# Reading a nanobody interface on an excisionase family DNA binding protein

The target is an excisionase family DNA binding protein from Micromonosporaceae, and the sequence shown may be one domain of it. The binder is a nanobody, a single antibody domain that usually meets its target through three loops: CDR1, CDR2 and CDR3. Every structure and binding outcome below is a computed estimate, and only experiments could confirm it.

Target sequence: METQSQDFVYTVAEAARQLKIGRTAMYELVMSGQVRSVTIGRSRRVPAKCIAEYLTQLLEQPADVPAAA

Starting nanobody: QVQLQESGGGLVQPGGSLRLSCTASESIFSILAMGWYRQISGKERELVARIVMMRPKTDYSDSVKGRFTITRDNTKNTVYLQMNSLKRGDTAVYYCNARALLRPKLYDIWGQGTQVTVSS

Folding the sequences together gives this model.
Amino acid sequence: METQSQDFVYTVAEAARQLKIGRTAMYELVMSGQVRSVTIGRSRRVPAKCIAEYLTQLLEQPADVPAAA
Amino acid sequence: QVQLQESGGGLVQPGGSLRLSCTASESIFSILAMGWYRQISGKERELVARIVMMRPKTDYSDSVKGRFTITRDNTKNTVYLQMNSLKRGDTAVYYCNARALLRPKLYDIWGQGTQVTVSS
């Protein structure tokens, strides 16, 4: 269940705000391919579904359960 | 550094309800998701419910779907787990989990655990 359409397309700055990270950090994720993006004209844009894909991949990592005390 | 403050839990009869809450302290980390795992005696710790903080998306284990509801407080890093129609099989220690991103590493933060006992 989502509060925003998966078809929405963000600027890099808007995408950074979605993850609560800096613009430079988001740009690095985009340029490394960790967050997929598209170019529309001269502008790089980040579809909402690509942010969701990245978060899903991160959250698929097994939880690091602490050792019992 | 992120700390979790848990509350709720206790003893309840089958069919009863409990509400757990968990608040993550303010930090430089981006909290991506919060939720609960549980450890039933003799079993591995398992996901119960999780909510993604920046875009409300919830995940539930099949064993709790339709009975448990995770929600978030829109003004804080606080999540709630409403546990309805409790069964003896829900008896476990429930651990709040927060998944935090500090580029590029994903960190798991855990609460101390809250006992939930369903017994007549």

Residues are numbered straight along each chain, not by an antibody scheme. The target site combined helical residues, among them L19, L29, L55, L58 and L59, with loop residues K20, I21 and Q34 and the tail from Q61 to A68. Much of it was greasy, with polar groups and exposed backbone at its edges. The starting nanobody had no reliably predicted placement there, so its contacts could not be read. At each step, one replacement was made on the incumbent, the best design so far.

## Step 1: R99V

The model suggested that R99V, in CDR3, loosened binding to the target relative to the incumbent, so R99 stayed. The replacement exchanged a long, positively charged side chain for a short, greasy one. Neither version had a dependable placement, so no contact could explain the predicted loss.

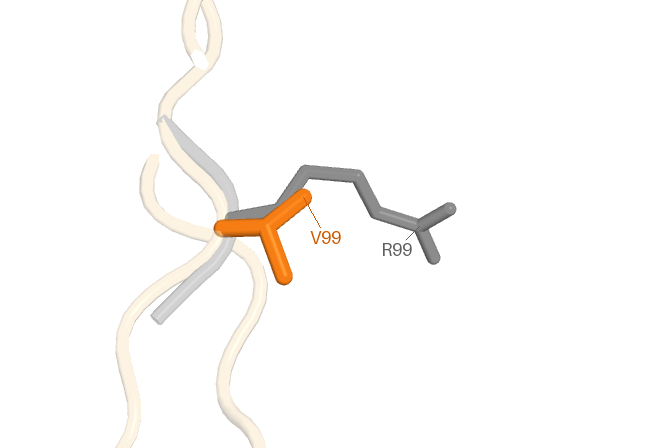
R99V in close-up, with the old side chain gray and the new one orange, the old binder laid onto the new pose; no target residue is close enough to be drawn. Dashes in these pictures mark polar contacts in a single prediction; some don't hold up in repeat predictions, and the text doesn't count them.

## Step 2: K57E

By the computed estimate, K57E in CDR2 appeared to be neutral, and K57 was kept. The replacement reversed the side chain's charge from positive to negative. With no trustworthy contacts before or after, the prediction could not show whether this position faced the target at all.

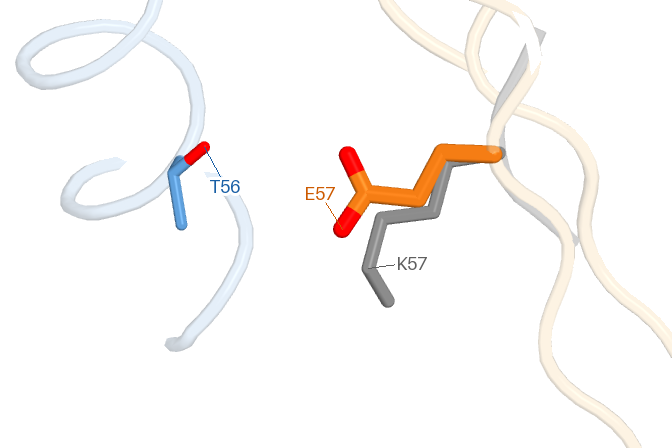
K57E in close-up, the old binder laid onto the new pose, with target residue T56 drawn.

## Step 3: M54T

M54T in CDR2 was likely on par with the incumbent in predicted binding, and M54 remained. Threonine is smaller and more polar than methionine. Again neither pose was reliable, so the contacts gave no reason for the result.

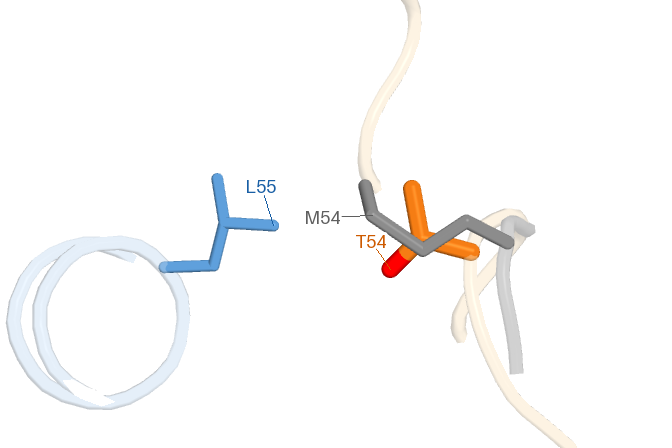
M54T in close-up, the old binder laid onto the new pose, with target residue L55 drawn.

## Step 4: R55K

The modeled complex suggested that R55K, also in CDR2, did not change binding to the target, and R55 stayed. Both side chains are long and positively charged, so the exchange was a mild one. The lysine made no lasting contact with the target, and the arginine's contacts could not be read.

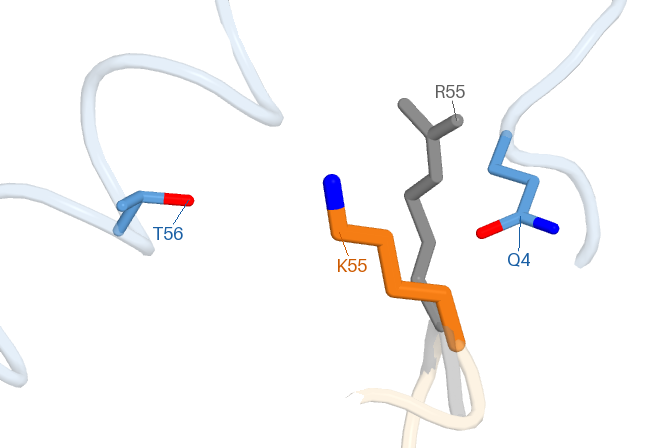
R55K in close-up, the old binder laid onto the new pose, with target residues Q4 and T56 drawn.

## Step 5: M54F

By the computed estimate, M54F in CDR2 appeared to boost binding, and it became the new incumbent. M54 had offered no readable contacts. F54 lay against the target's M1, A52, L55 and L59, and its backbone hydrogen-bonded to T3. A plausible reason is that the large aromatic ring suited this greasy patch, whereas the smaller, more polar threonine of step 3 had brought no predicted gain.

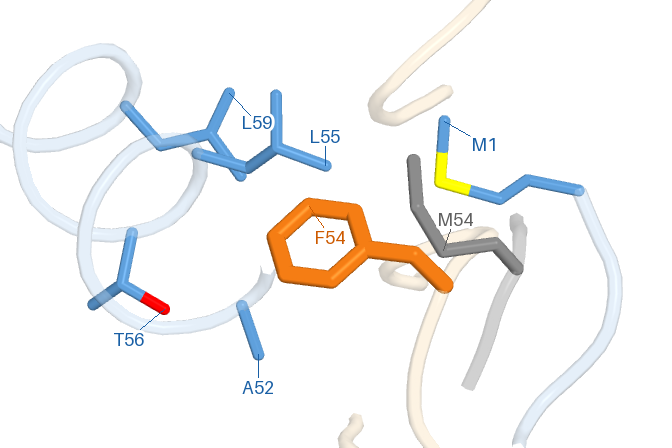
M54F in close-up, the old binder laid onto the new pose, with target residues M1, A52, L55, T56 and L59 drawn.

## Step 6: S30L

S30L in CDR1 was likely a better binder than the incumbent, by prediction, and was carried forward. The S30 side chain had hydrogen-bonded to the backbone of the target's L19. L30 gave up that bond and instead nestled against M1, L19 and L55. Elsewhere, the backbone of the binder's S27 gained a hydrogen bond to K20, Y37 met V65, and F54 reached T56. The likely reason is that a greasy side chain matched its nonpolar neighbors better than a small polar one.

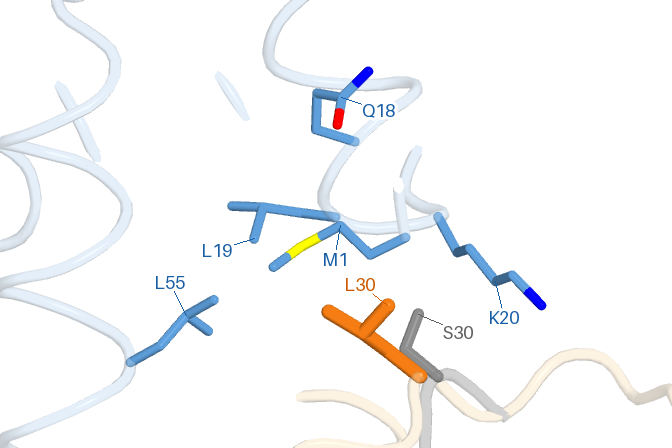
S30L in close-up, with target residues M1, Q18, L19, K20 and L55 drawn.

## Step 7: L101Y

The modeled complex suggested that L101Y, in CDR3, loosened binding to the target, so L101 was retained. L101 had rested on the target's L58. Y101 kept that contact and added both packing and a hydrogen bond with Y54. Meanwhile, the binder's A33 lost its contact with L59, and Y37 and R45 lost theirs with V65. The bulkier, more polar tyrosine may have disturbed the surrounding fit, making its local gains a poor bargain.

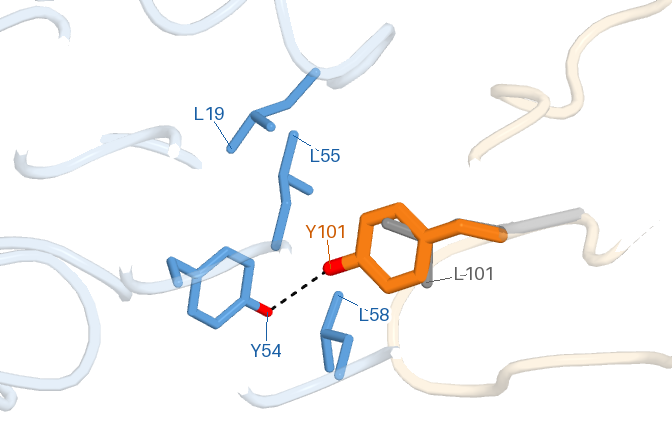
L101Y in close-up, with target residues L19, Y54, L55 and L58 drawn.

## Step 8: L106V

By the computed estimate, L106V in CDR3 appeared to be neutral, and L106 was kept. Leucine had packed against the target's L59, while valine packed against neighboring L58. The backbone hydrogen bond from the binder's F29 to K20 disappeared, but L101 gained contact with L19. Since both side chains are greasy, either could plausibly serve here.

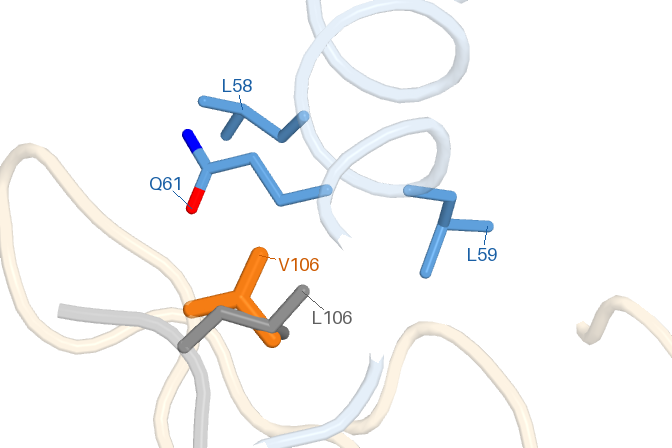
L106V in close-up, with target residues L58, L59 and Q61 drawn.

## Step 9: L32I

L32I in CDR1 was likely on par with the incumbent in predicted binding, so L32 stayed. Both side chains touched the target's L55 and L59. Leucine and isoleucine are equal in size and similarly greasy, which probably explains the small effect. The binder's R55 lost a hydrogen bond to T56, without a predicted penalty overall.

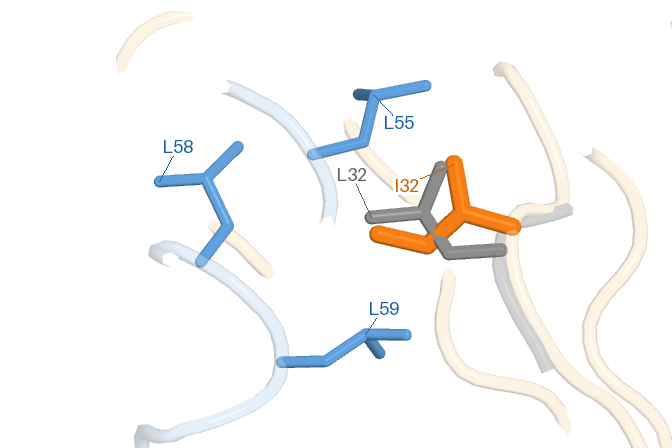
L32I in close-up, with target residues L55, L58 and L59 drawn.

## Step 10: L30P

The modeled complex suggested that L30P, in CDR1, loosened binding to the target, and L30 was retained. Leucine had packed on the target's M1, L19 and L55. Proline held on to M1 and L19 but exchanged L55 for K20. The neighboring F29 also lost its backbone hydrogen bond to K20. Proline's rigid ring may have suited this stretch of loop poorly.

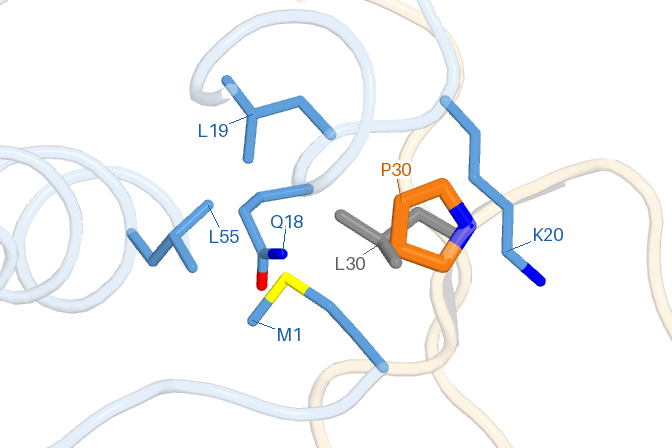
L30P in close-up, with target residues M1, Q18, L19, K20 and L55 drawn.

## Step 11: R99Y

By the computed estimate, R99Y in CDR3 appeared to compromise binding severely, and R99 stayed. Its side chain had hydrogen-bonded to the target backbone at L59, Q61 and P62 while packing on L59 and A63. With Y99, the predicted placement was no longer dependable. Tyrosine is aromatic but lacks arginine's charge and several hydrogen-bonding groups, so it probably could not replace that network. The valine of step 1 lacked them too.

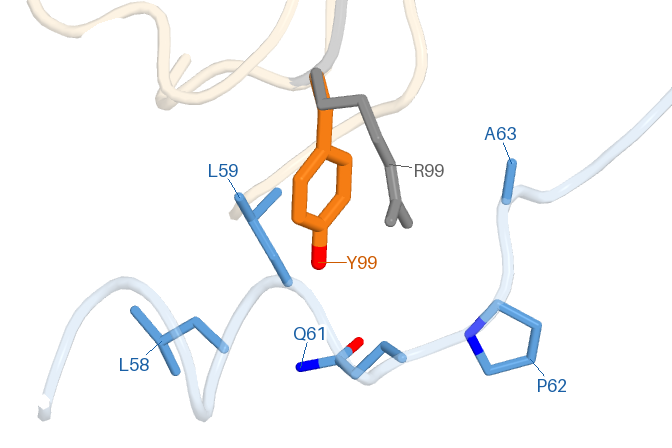
R99Y in close-up, the variant laid onto the earlier design's pose, with target residues L58, L59, Q61, P62 and A63 drawn.

## Step 12: R103A

R103A in CDR3 was likely a better binder than the incumbent, by prediction, and became the new one. R103 had packed on the target's I21 and L29, whereas A103 touched only I21. The binder's L30 also lost L55, and F54 lost T56. The gain therefore did not come from more contacts. One possible reason is that a small, uncharged residue sat more comfortably beside these greasy neighbors than a long, charged one.

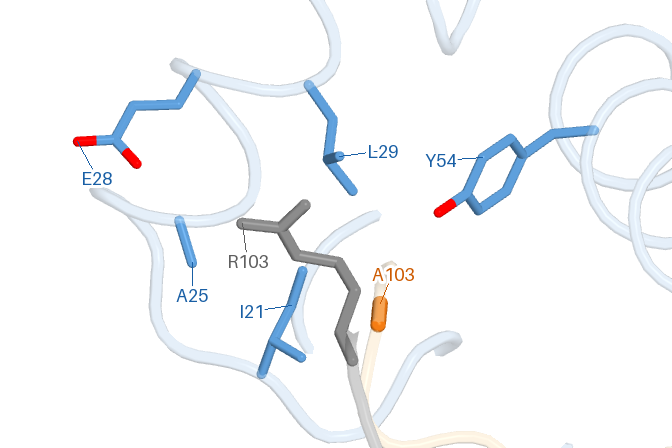
R103A in close-up, with target residues I21, A25, E28, L29 and Y54 drawn.

## Step 13: A103K

The modeled complex suggested that A103K, in CDR3, loosened binding to the target, so A103 was kept. Lysine regained contact with the target's L29 while still touching I21, and F54 again met T56. The wider contact did not help the prediction. As with arginine, a long, charged side chain may have been costly against this greasy spot.

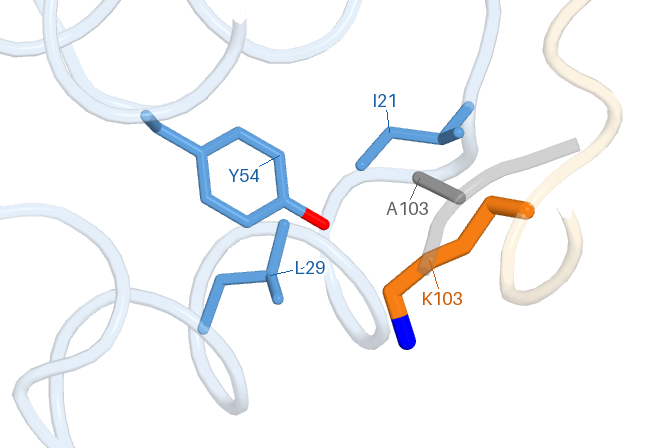
A103K in close-up, with target residues I21, L29 and Y54 drawn.

## Step 14: L30P

By the computed estimate, L30P, now tested on the A103 background, appeared to compromise binding, and L30 remained. Leucine had packed on the target's L19; proline touched L19 and K20. This time the backbone hydrogen bonds to K20 from both S27 and F29 were lost. That again fits the idea that proline's rigidity upset the loop.

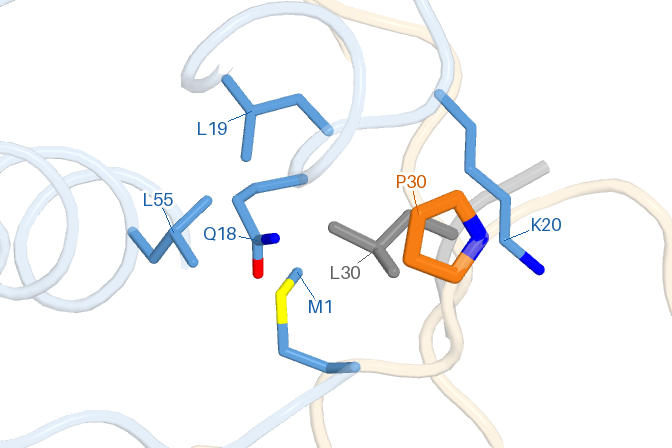
L30P in close-up, with target residues M1, Q18, L19, K20 and L55 drawn.

## Step 15: I28S

I28S in CDR1 was likely on par with the incumbent in predicted binding, and I28 was kept. Both the greasy isoleucine and the small, polar serine only grazed the target's K20. With so little contact at stake, side-chain character probably mattered little here.

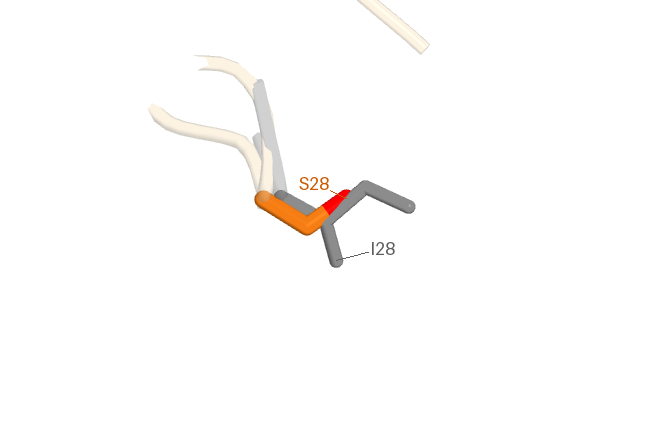
I28S in close-up; no target residue is close enough to be drawn.

## Step 16: P104H

The modeled complex suggested that P104H, in CDR3, loosened binding to the target, so P104 stayed. Proline had lightly brushed the target's L29, Q34, Y54 and L58. Histidine packed more firmly on L29, but neighboring A103 lost I21. The larger, more polar ring may have displaced that neighbor.

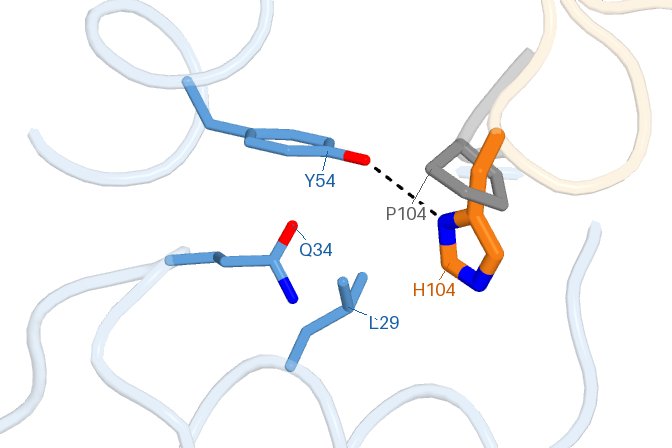
P104H in close-up, with target residues L29, Q34 and Y54 drawn.

The best design overall was the incumbent from step 12, carrying M54F, S30L and R103A. It was predicted to be far better than the starting nanobody, with a confidently modeled interface.

Final nanobody: QVQLQESGGGLVQPGGSLRLSCTASESIFLILAMGWYRQISGKERELVARIVMFRPKTDYSDSVKGRFTITRDNTKNTVYLQMNSLKRGDTAVYYCNARALLAPKLYDIWGQGTQVTVSS

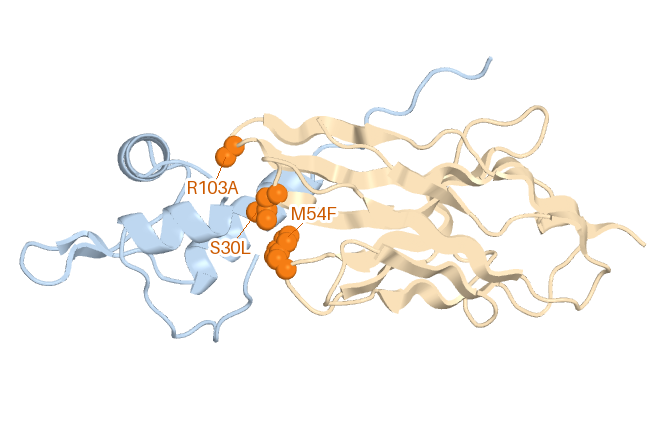
The whole final complex, with the target pale blue, the binder pale orange and the side chains that differ from the start shown as orange spheres.

## What this target wants from a binder

The predictions favor greasy side chains over the target's leucine-rich helix. At position 54, a large aromatic residue was preferred to methionine, while threonine brought no gain. Position 30 favored leucine over both serine and proline. Leucine or isoleucine served at 32, and leucine or valine at 106. At 101, leucine was preferred to tyrosine, even though tyrosine added a hydrogen bond.

The target's exposed backbone near L59, Q61 and P62 calls for a side chain rich in hydrogen-bonding groups. R99 filled that role, and neither valine nor tyrosine was an acceptable substitute in the predictions. D108 and W110 also hydrogen-bonded through their side chains to the backbone of D64, while R45 and W110 packed on V65 and P66. These three were never varied, so their importance remains an inference.

Beside I21 and L29, the predictions favor small, uncharged alanine at 103 over arginine or lysine, and proline over histidine at 104. The backbones of S27 and F29 reached K20, and proline at 30 is best avoided, as it cost at least one of those bonds each time. Above all, more contacts did not reliably mean better predicted binding: how well a side chain suited its surroundings seemed to matter more.